Q: The target is a right-handed beta helix domain-containing protein from a Marinimicrobia bacterium: MRFILILLANICFTMSLQEAYNNASSFEEYDKYIILEPGQTYYGGLGIYEGDVFIDCKGSIIDLQNQNGIWIYADEDYLASLDIQYCNIINGAYYGISYSGISSGSVTNCNFYNNDIGIKPFDYSQVDIENCNFIDNLSYGLGIIGEYASVTINYSNSWGSENGDYWENCPG

The starting design is this minibinder: FKEMFDLSGAKTEEELIKSVKEKVSKVSPEDLEEAKKILFENILDVYGVELKVKKELVKFLRKQ

Folding the sequences together gives this model.
């Protein structure tokens, strides 16, 4: 007689990114230190508006469900940052990841697929991007809005965007 | 629920401020934290708004 345990284990793959953030503990320099499970899909975006956050997806998928993505906002009263790696970020209605205010962070070894904008840094944000692929994002892979964001990007590629693979206000 | 917090109708910074304050005032206590996150998110995405104004609105939301 077969047990239903396999079906119950499959239910766990519906965990939200917000739940993973809520359950995270501090570790070293991070206020929230998040390690996701390989082979899983996490649903929905996340807002970070205080504290230093780390996410290692370990190759898992963040499915933004055609909604808002991951957004980080900082100001002088509440600093905030996100360092994120090894994530597959898909289906953001407006963006995969957005950095605003004076927020900062790094995006390393991530893929951005079928978002409107893969990464959207603006205001006075500071973002270091390394080893990222941007594939079939509707407007841009990397979309820098305005004149003041400080972005470095290395070892990355972008193609299949509707407005070309050009970066608005690209470094250089 | 999210539709209640749409800010796209505001054409000026003054209209945006008024809209945010009105929408917060109508939220029940049990929905307040979720409403604040939605409004926070929407404020950040409003095109053409100076960071100073965004900061003031965020400061207002944090106090609610």
């Amino acid at each position: 007689m077969r047990f239903i345990l396999i079906l119950l284990a499959n239910i766990c793959f519906t965990m939200s990114l917000q739940e993973a953030y809520n359950n995270a503990s501090s570790f070293e320099e991070y206020d929230k230190y998040i390690i996701l499970e390989p082979g899983q899909t996490y649903y929905g975006g996340l807002g970070i508006y205080e504290g230093d956050v780390f996410i290692d997806c370990k190759g898992s998928i963040i499915d933004l469900q055609n909604q808002n993505g991951i957004w980080i906002y900082a100001d002088e009263d509440y600093l905030a940052s996100l360092d994120i790696q090894y994530c597959n970020i898909i289906n953001g209605a407006y963006y995969g990841i957005s950095y605003s205010g004076i927020s900062s962070g790094s995006v390393t070894n991530c893929n951005f697929y079928n978002n409107d904008i893969g990464i959207k840094p603006f205001d006075y944000s500071q973002v270091d991007i390394e080893n990222c692929n941007f594939i079939d994002n509707l407007s841009y892979g990397l979309g820098i809005i305005g004149e003041y964001a400080s972005v470095t990007i290395n070892y990355s590629n972008s193609w299949g965007s509707e407005n070309g693979d050009y970066w608005e206000n690209c470094p250089g | 629920f999210k539709e209640m917090f749409d800010l796209s109708g505001a054409k000026t910074e003054e209209e945006l401020i008024k809209s945010v304050k009105e929408k917060v005032s109508k939220v029940s206590p049990e929905d307040l934290e979720e409403a604040k996150k939605i409004l926070f998110e929407n404020i950040l995405d409003v095109y053409g708004v100076e960071l100073k104004v965004k900061k003031e609105l965020v400061k207002f939301l944090r106090k609610q």

Where do they meet?

A: Binder helices 2 and 3 cover the target's strand residues W71 and Y73, and reach loops carrying Y49, N68, Y78 and Y124. All structures and binding effects here are computed predictions and may be mistaken.

Q: What happens when the binder takes E13K, K55G and R62H?

A: The modelled interface deteriorates sharply, with no reliable pose. Position 13, in helix 1, has no steady contact to lose. In helix 3, however, K55 forms a salt bridge with target E76, and R62 hydrogen-bonds to the target's Y49 backbone and rests on Y78. Glycine cannot replace that bridge, and histidine may fall short.

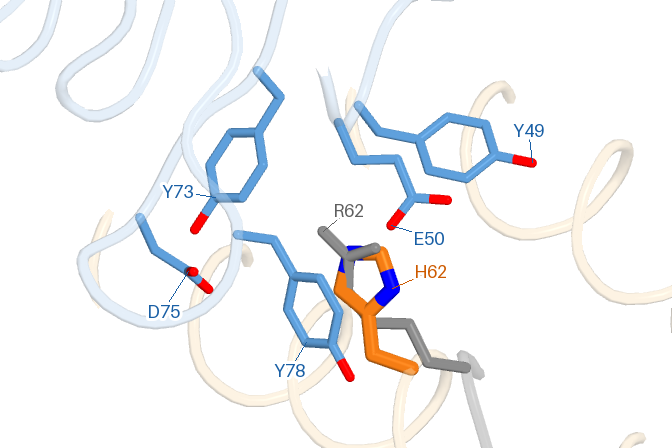
R62H beside target Y49 and Y78, with the old side chain gray, the new one orange and target residues blue. Only one of the repeated predictions is pictured each time, with dashes for its possible hydrogen bonds; a bond that most other predictions lack is treated as absent in the text.

Q: What about K37R and E41D in helix 2, with L51I in helix 3?

A: The modelled interface deteriorates. R37 only grazes the target, as lysine does. The shorter D41 trades a hydrogen bond to target W71 for bonds to N68 and Y95. I51 keeps target Y124 but loses G101 and D123, so leucine's shape may fit better.

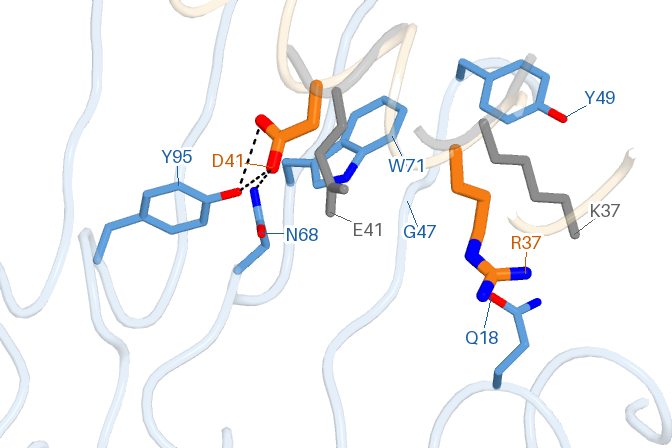
E41D and K37R near target Y49, N68, W71 and Y95.

Q: And K37R with R62K?

A: Both keep their charge, yet the modelled interface deteriorates and the pose becomes uncertain. Lysine lacks arginine's flat guanidinium group, which may suit the target's Y49 backbone and Y78 ring, though K37R could also contribute.

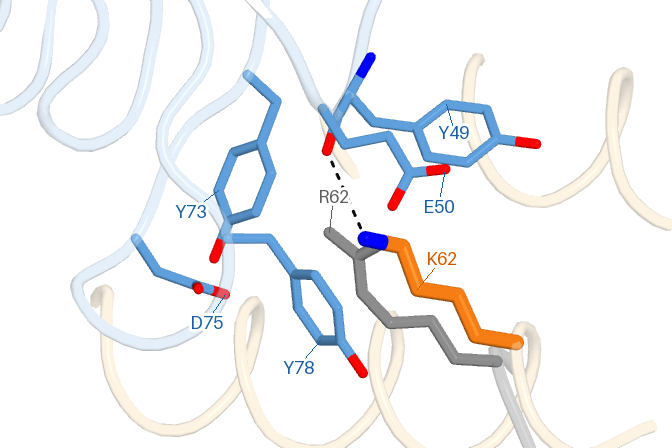
R62K near target Y49 and Y78.

Q: Suppose R62K comes with E41Q.

A: A large deterioration leaves the modelled interface without a dependable pose. Glutamine could in principle keep E41's hydrogen bond to target W71, so suspicion leans toward the repeated loss of R62.

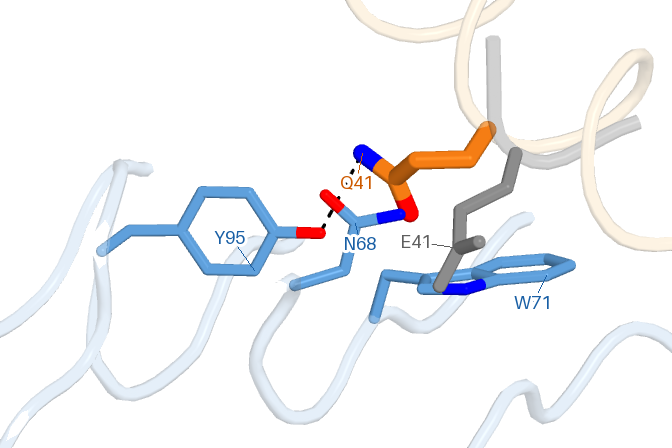
E41Q beside target N68, W71 and Y95.

Q: How do K18E and E41R fare?

A: The modelled interface improves, and this becomes the parent sequence. Position 18, in helix 1, makes no steady contact either way. R41 still lies against target N68 and W71, but hydrogen-bonds to N68 instead of W71. In this design, binder D45 forms a salt bridge with target K120.

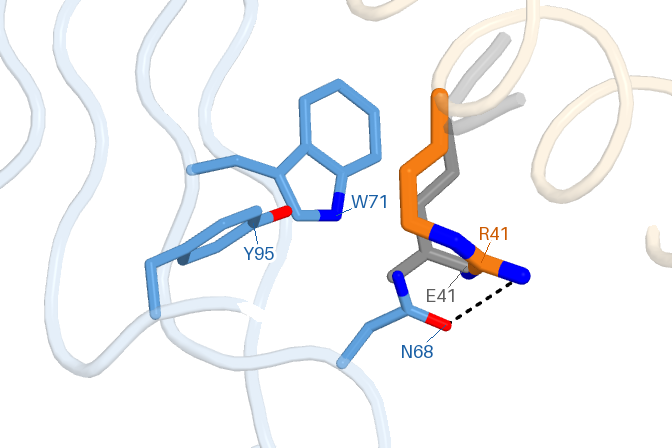
E41R beside target N68, W71 and Y95.

Q: What do L44I and K55E do to that parent sequence?

A: They make the modelled interface deteriorate severely, and no trustworthy pose emerges. L44, in helix 2, sits on target W71 and Y73, where isoleucine's branching could alter the fit. K55E reverses a charge facing target D75 and E76. This trial cannot separate the effects.

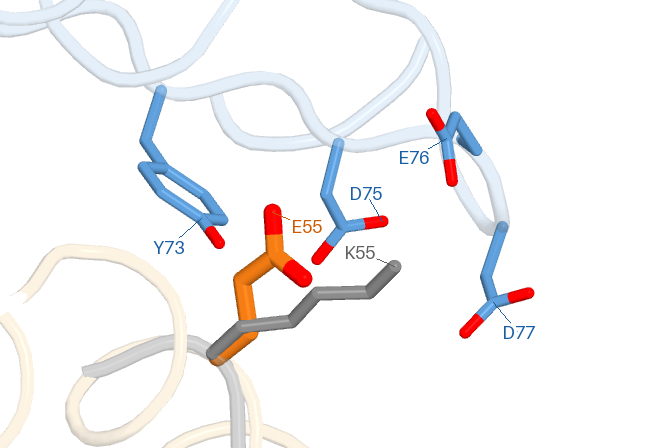
K55E near target D75 and E76, overlaid on the parent sequence's pose.

Q: What follows from K2E, R41D and R62G?

A: The modelled interface deteriorates greatly, with no clear placement. The parent sequence's loop residue K2 hydrogen-bonds to target Q67, and R41 to N68. Both turn acidic against an already acidic target, while glycine removes the side chain reaching target Y49 and Y78.

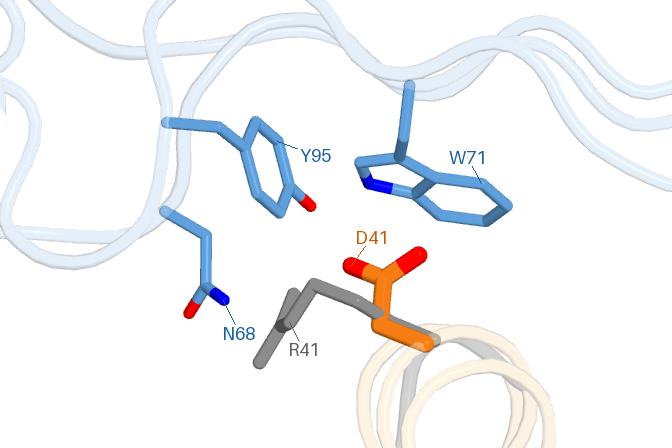
R41D near target N68 and W71, overlaid on the parent sequence's pose.

Q: Take R41E, D45E and K55G together.

A: Deterioration of the modelled interface is steep, and the pose is unresolved. E41 is compatible with the starting pose, so the trouble may lie in lengthening D45 opposite target K120, or in glycine loosening helix 3 and losing the bridge to target E76.

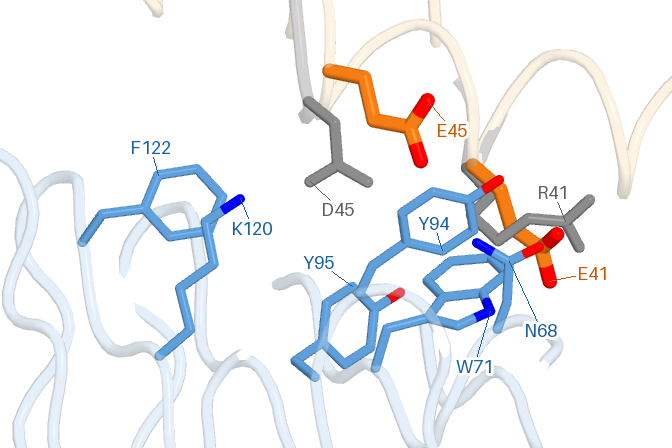
R41E and D45E near target N68, W71 and K120, overlaid on the parent sequence's pose.

Q: How about F40H with R41V, both in helix 2?

A: The modelled interface deteriorates heavily, with no convincing pose. F40 nestles against target Y49, W71 and Y73, an aromatic patch that polar histidine may suit poorly. Valine also cannot make R41's hydrogen bond to target N68.

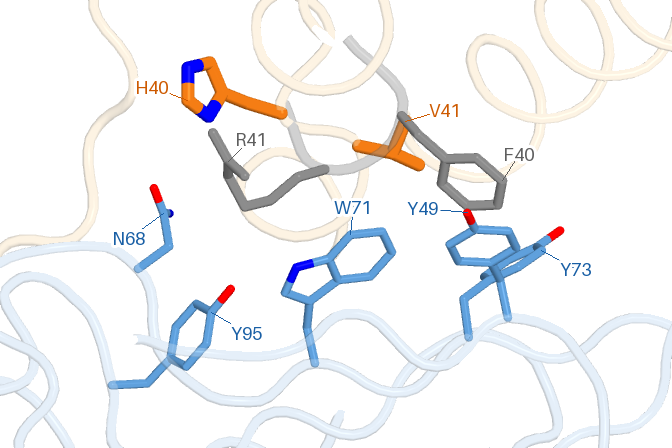
F40H and R41V near target Y49, W71 and Y73, overlaid on the parent sequence's pose.

Q: What comes of K2L, L44I and D45N?

A: The modelled interface deteriorates. L2 lets go of target Q67, neutral N45 only brushes K120, and binder R41 loses its bond to N68. I44 still contacts target W71 and Y73, so the lost polar links are the likelier cause.

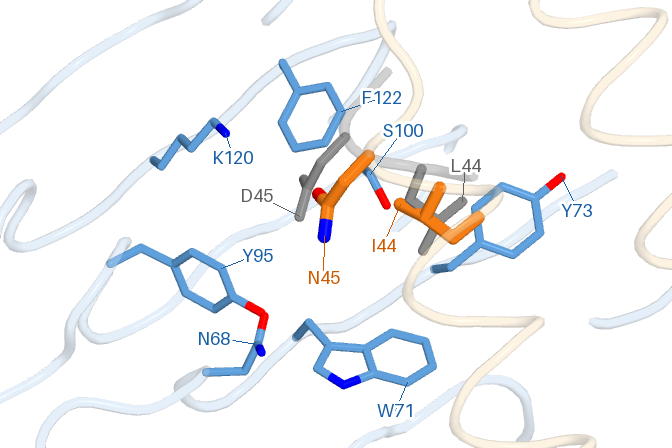
L44I and D45N near target W71, Y73 and K120.

Q: And F40Y with R41K?

A: Despite the conservative chemistry, the modelled interface deteriorates drastically and has no settled pose. Tyrosine brings a hydroxyl into the target's aromatic patch, and lysine offers N68 fewer hydrogen-bonding options. Either might matter.

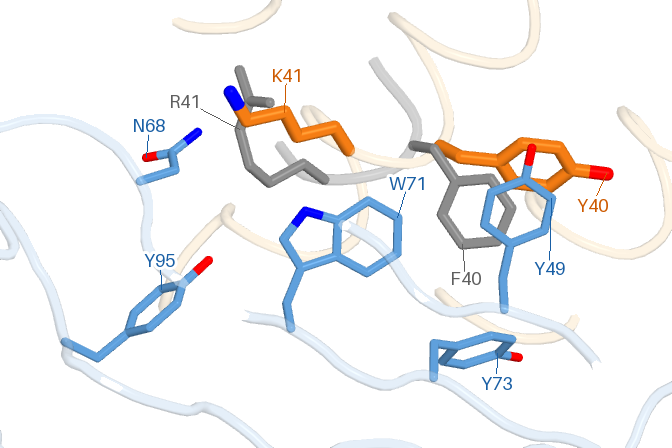
F40Y and R41K near target Y49, N68 and W71.

Q: What if R41K joins L44E and R62F?

A: The modelled interface suffers a major deterioration, with no credible pose. Glutamate puts a charge where leucine covers target W71 and Y73, which is probably costly. Phenylalanine cannot donate R62's hydrogen bond to the target's Y49 backbone.

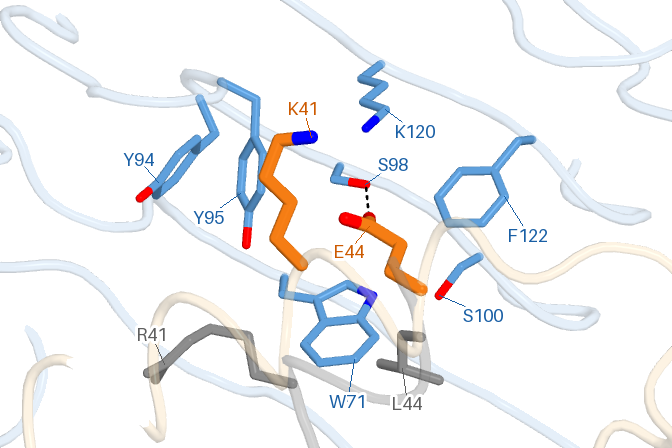
L44E and R41K near target W71, Y95 and K120.

Q: How does F40Y do alongside R41I?

A: The modelled interface deteriorates. Y40 keeps target Y49 and W71 but loses Y73, and I41 touches N68 without a hydrogen bond. Binder D45 trades its K120 salt bridge for a hydrogen bond to target Y95, and the binder's L44 backbone bonds to S100. These gains apparently do not compensate.

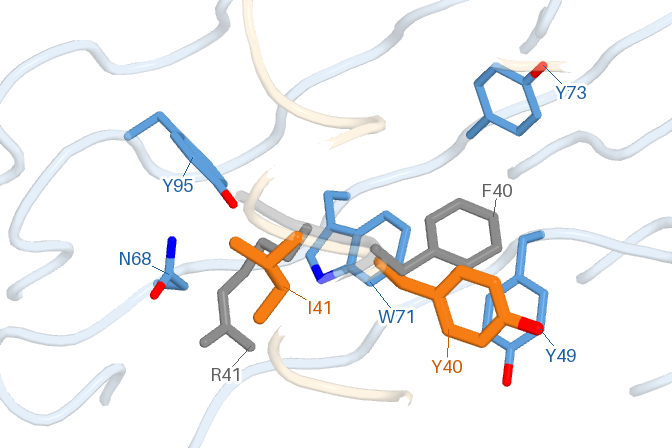
F40Y and R41I beside target Y49, N68, W71 and Y73.

Q: What about F40Y, R41H and L44F?

A: Here the modelled interface deteriorates badly, leaving the pose in doubt. Three rings on one face of helix 2 may crowd target W71 and Y73, though no pose is available to confirm that.

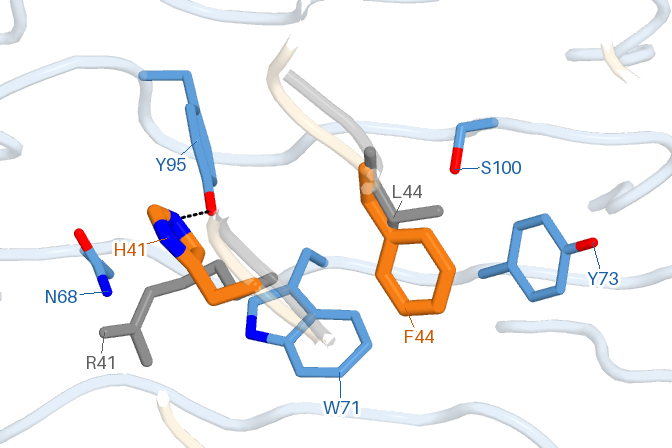
R41H and L44F near target N68, W71 and Y73.

Q: What is the effect of K37Y, R41Q and K55E?

A: The modelled interface improves, giving a new parent sequence. Where K37 hardly reaches the target, Y37 lies against G47, Y49 and W71 and hydrogen-bonds to the G47 backbone. Q41 bonds to target W71 instead of N68. E55 still touches target D75 but loses the E76 salt bridge, which is thus dispensable here. The tyrosine plausibly drives the gain, although it is never tested alone.

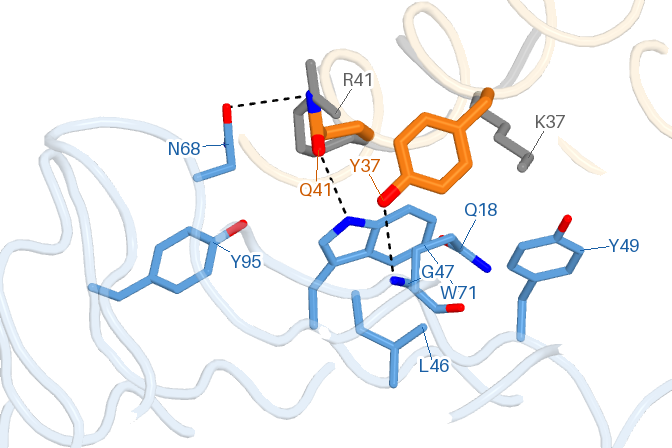
K37Y and R41Q beside target G47, Y49, N68 and W71.

Q: And adding A10V, F40I and L44I?

A: The modelled interface improves again, and all three mutations carry forward. Position 10, in a loop, stays off the interface. I40 holds target Y49 and W71 but releases Y73, while I44 keeps W71 and Y73 and adds F122. Binder E55 leaves target D75. Since L44I also appears in variants that deteriorate, its value may depend on its neighbors.

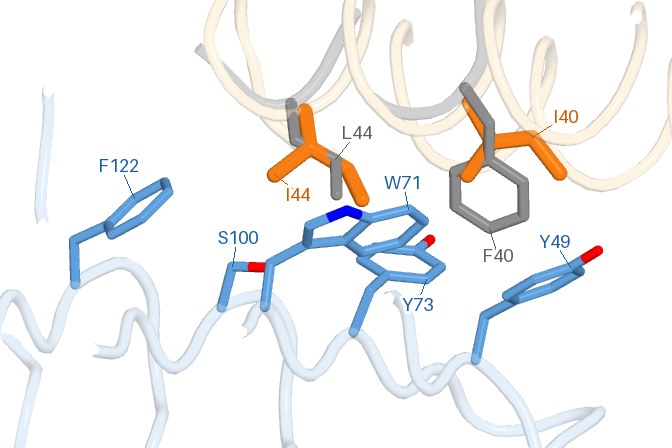
L44I and F40I against target Y49, W71, Y73 and F122.

Q: Which design comes out best?

A: That last one, whose modelled interface is confident and greatly improved over the start. It carries A10V, K18E, K37Y, F40I, E41Q, L44I and K55E: FKEMFDLSGVKTEEELIESVKEKVSKVSPEDLEEAKYILIQNIIDVYGVELKVKEELVKFLRKQ

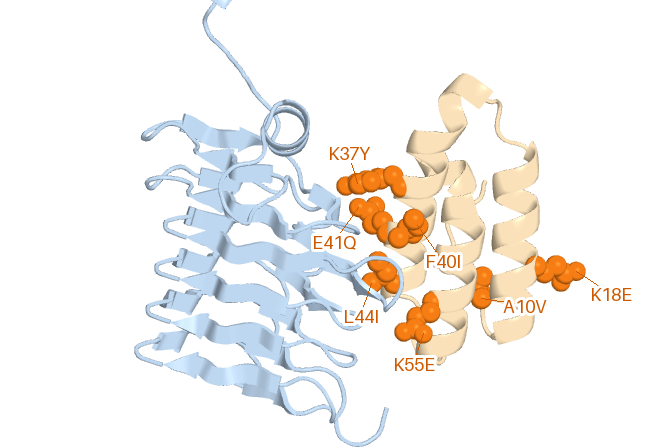
The final complex, with the target pale blue, the binder pale orange and changed side chains as orange spheres.

Q: What does this target want from a binder?

A: The predictions favor covering the target's Y49, W71, Y73 and F122 with helix 2: tyrosine at binder position 37, which also bonds to the G47 backbone, and nonpolar side chains such as isoleucine at 40 and 44. Position 41 does best with a long hydrogen-bonding residue, glutamine or arginine, beside target N68 and W71. Aspartate at 45 pairs with target K120.

On helix 3, they favor keeping L51 against target Y124, V58 against Y73, K59 paired with D77, and R62 at Y49 and Y78.

They disfavor replacing R62 or D45, polar rings at 40, charge or extra bulk at 44, and glycine at 55. Every trial combines mutations, so each preference remains an inference.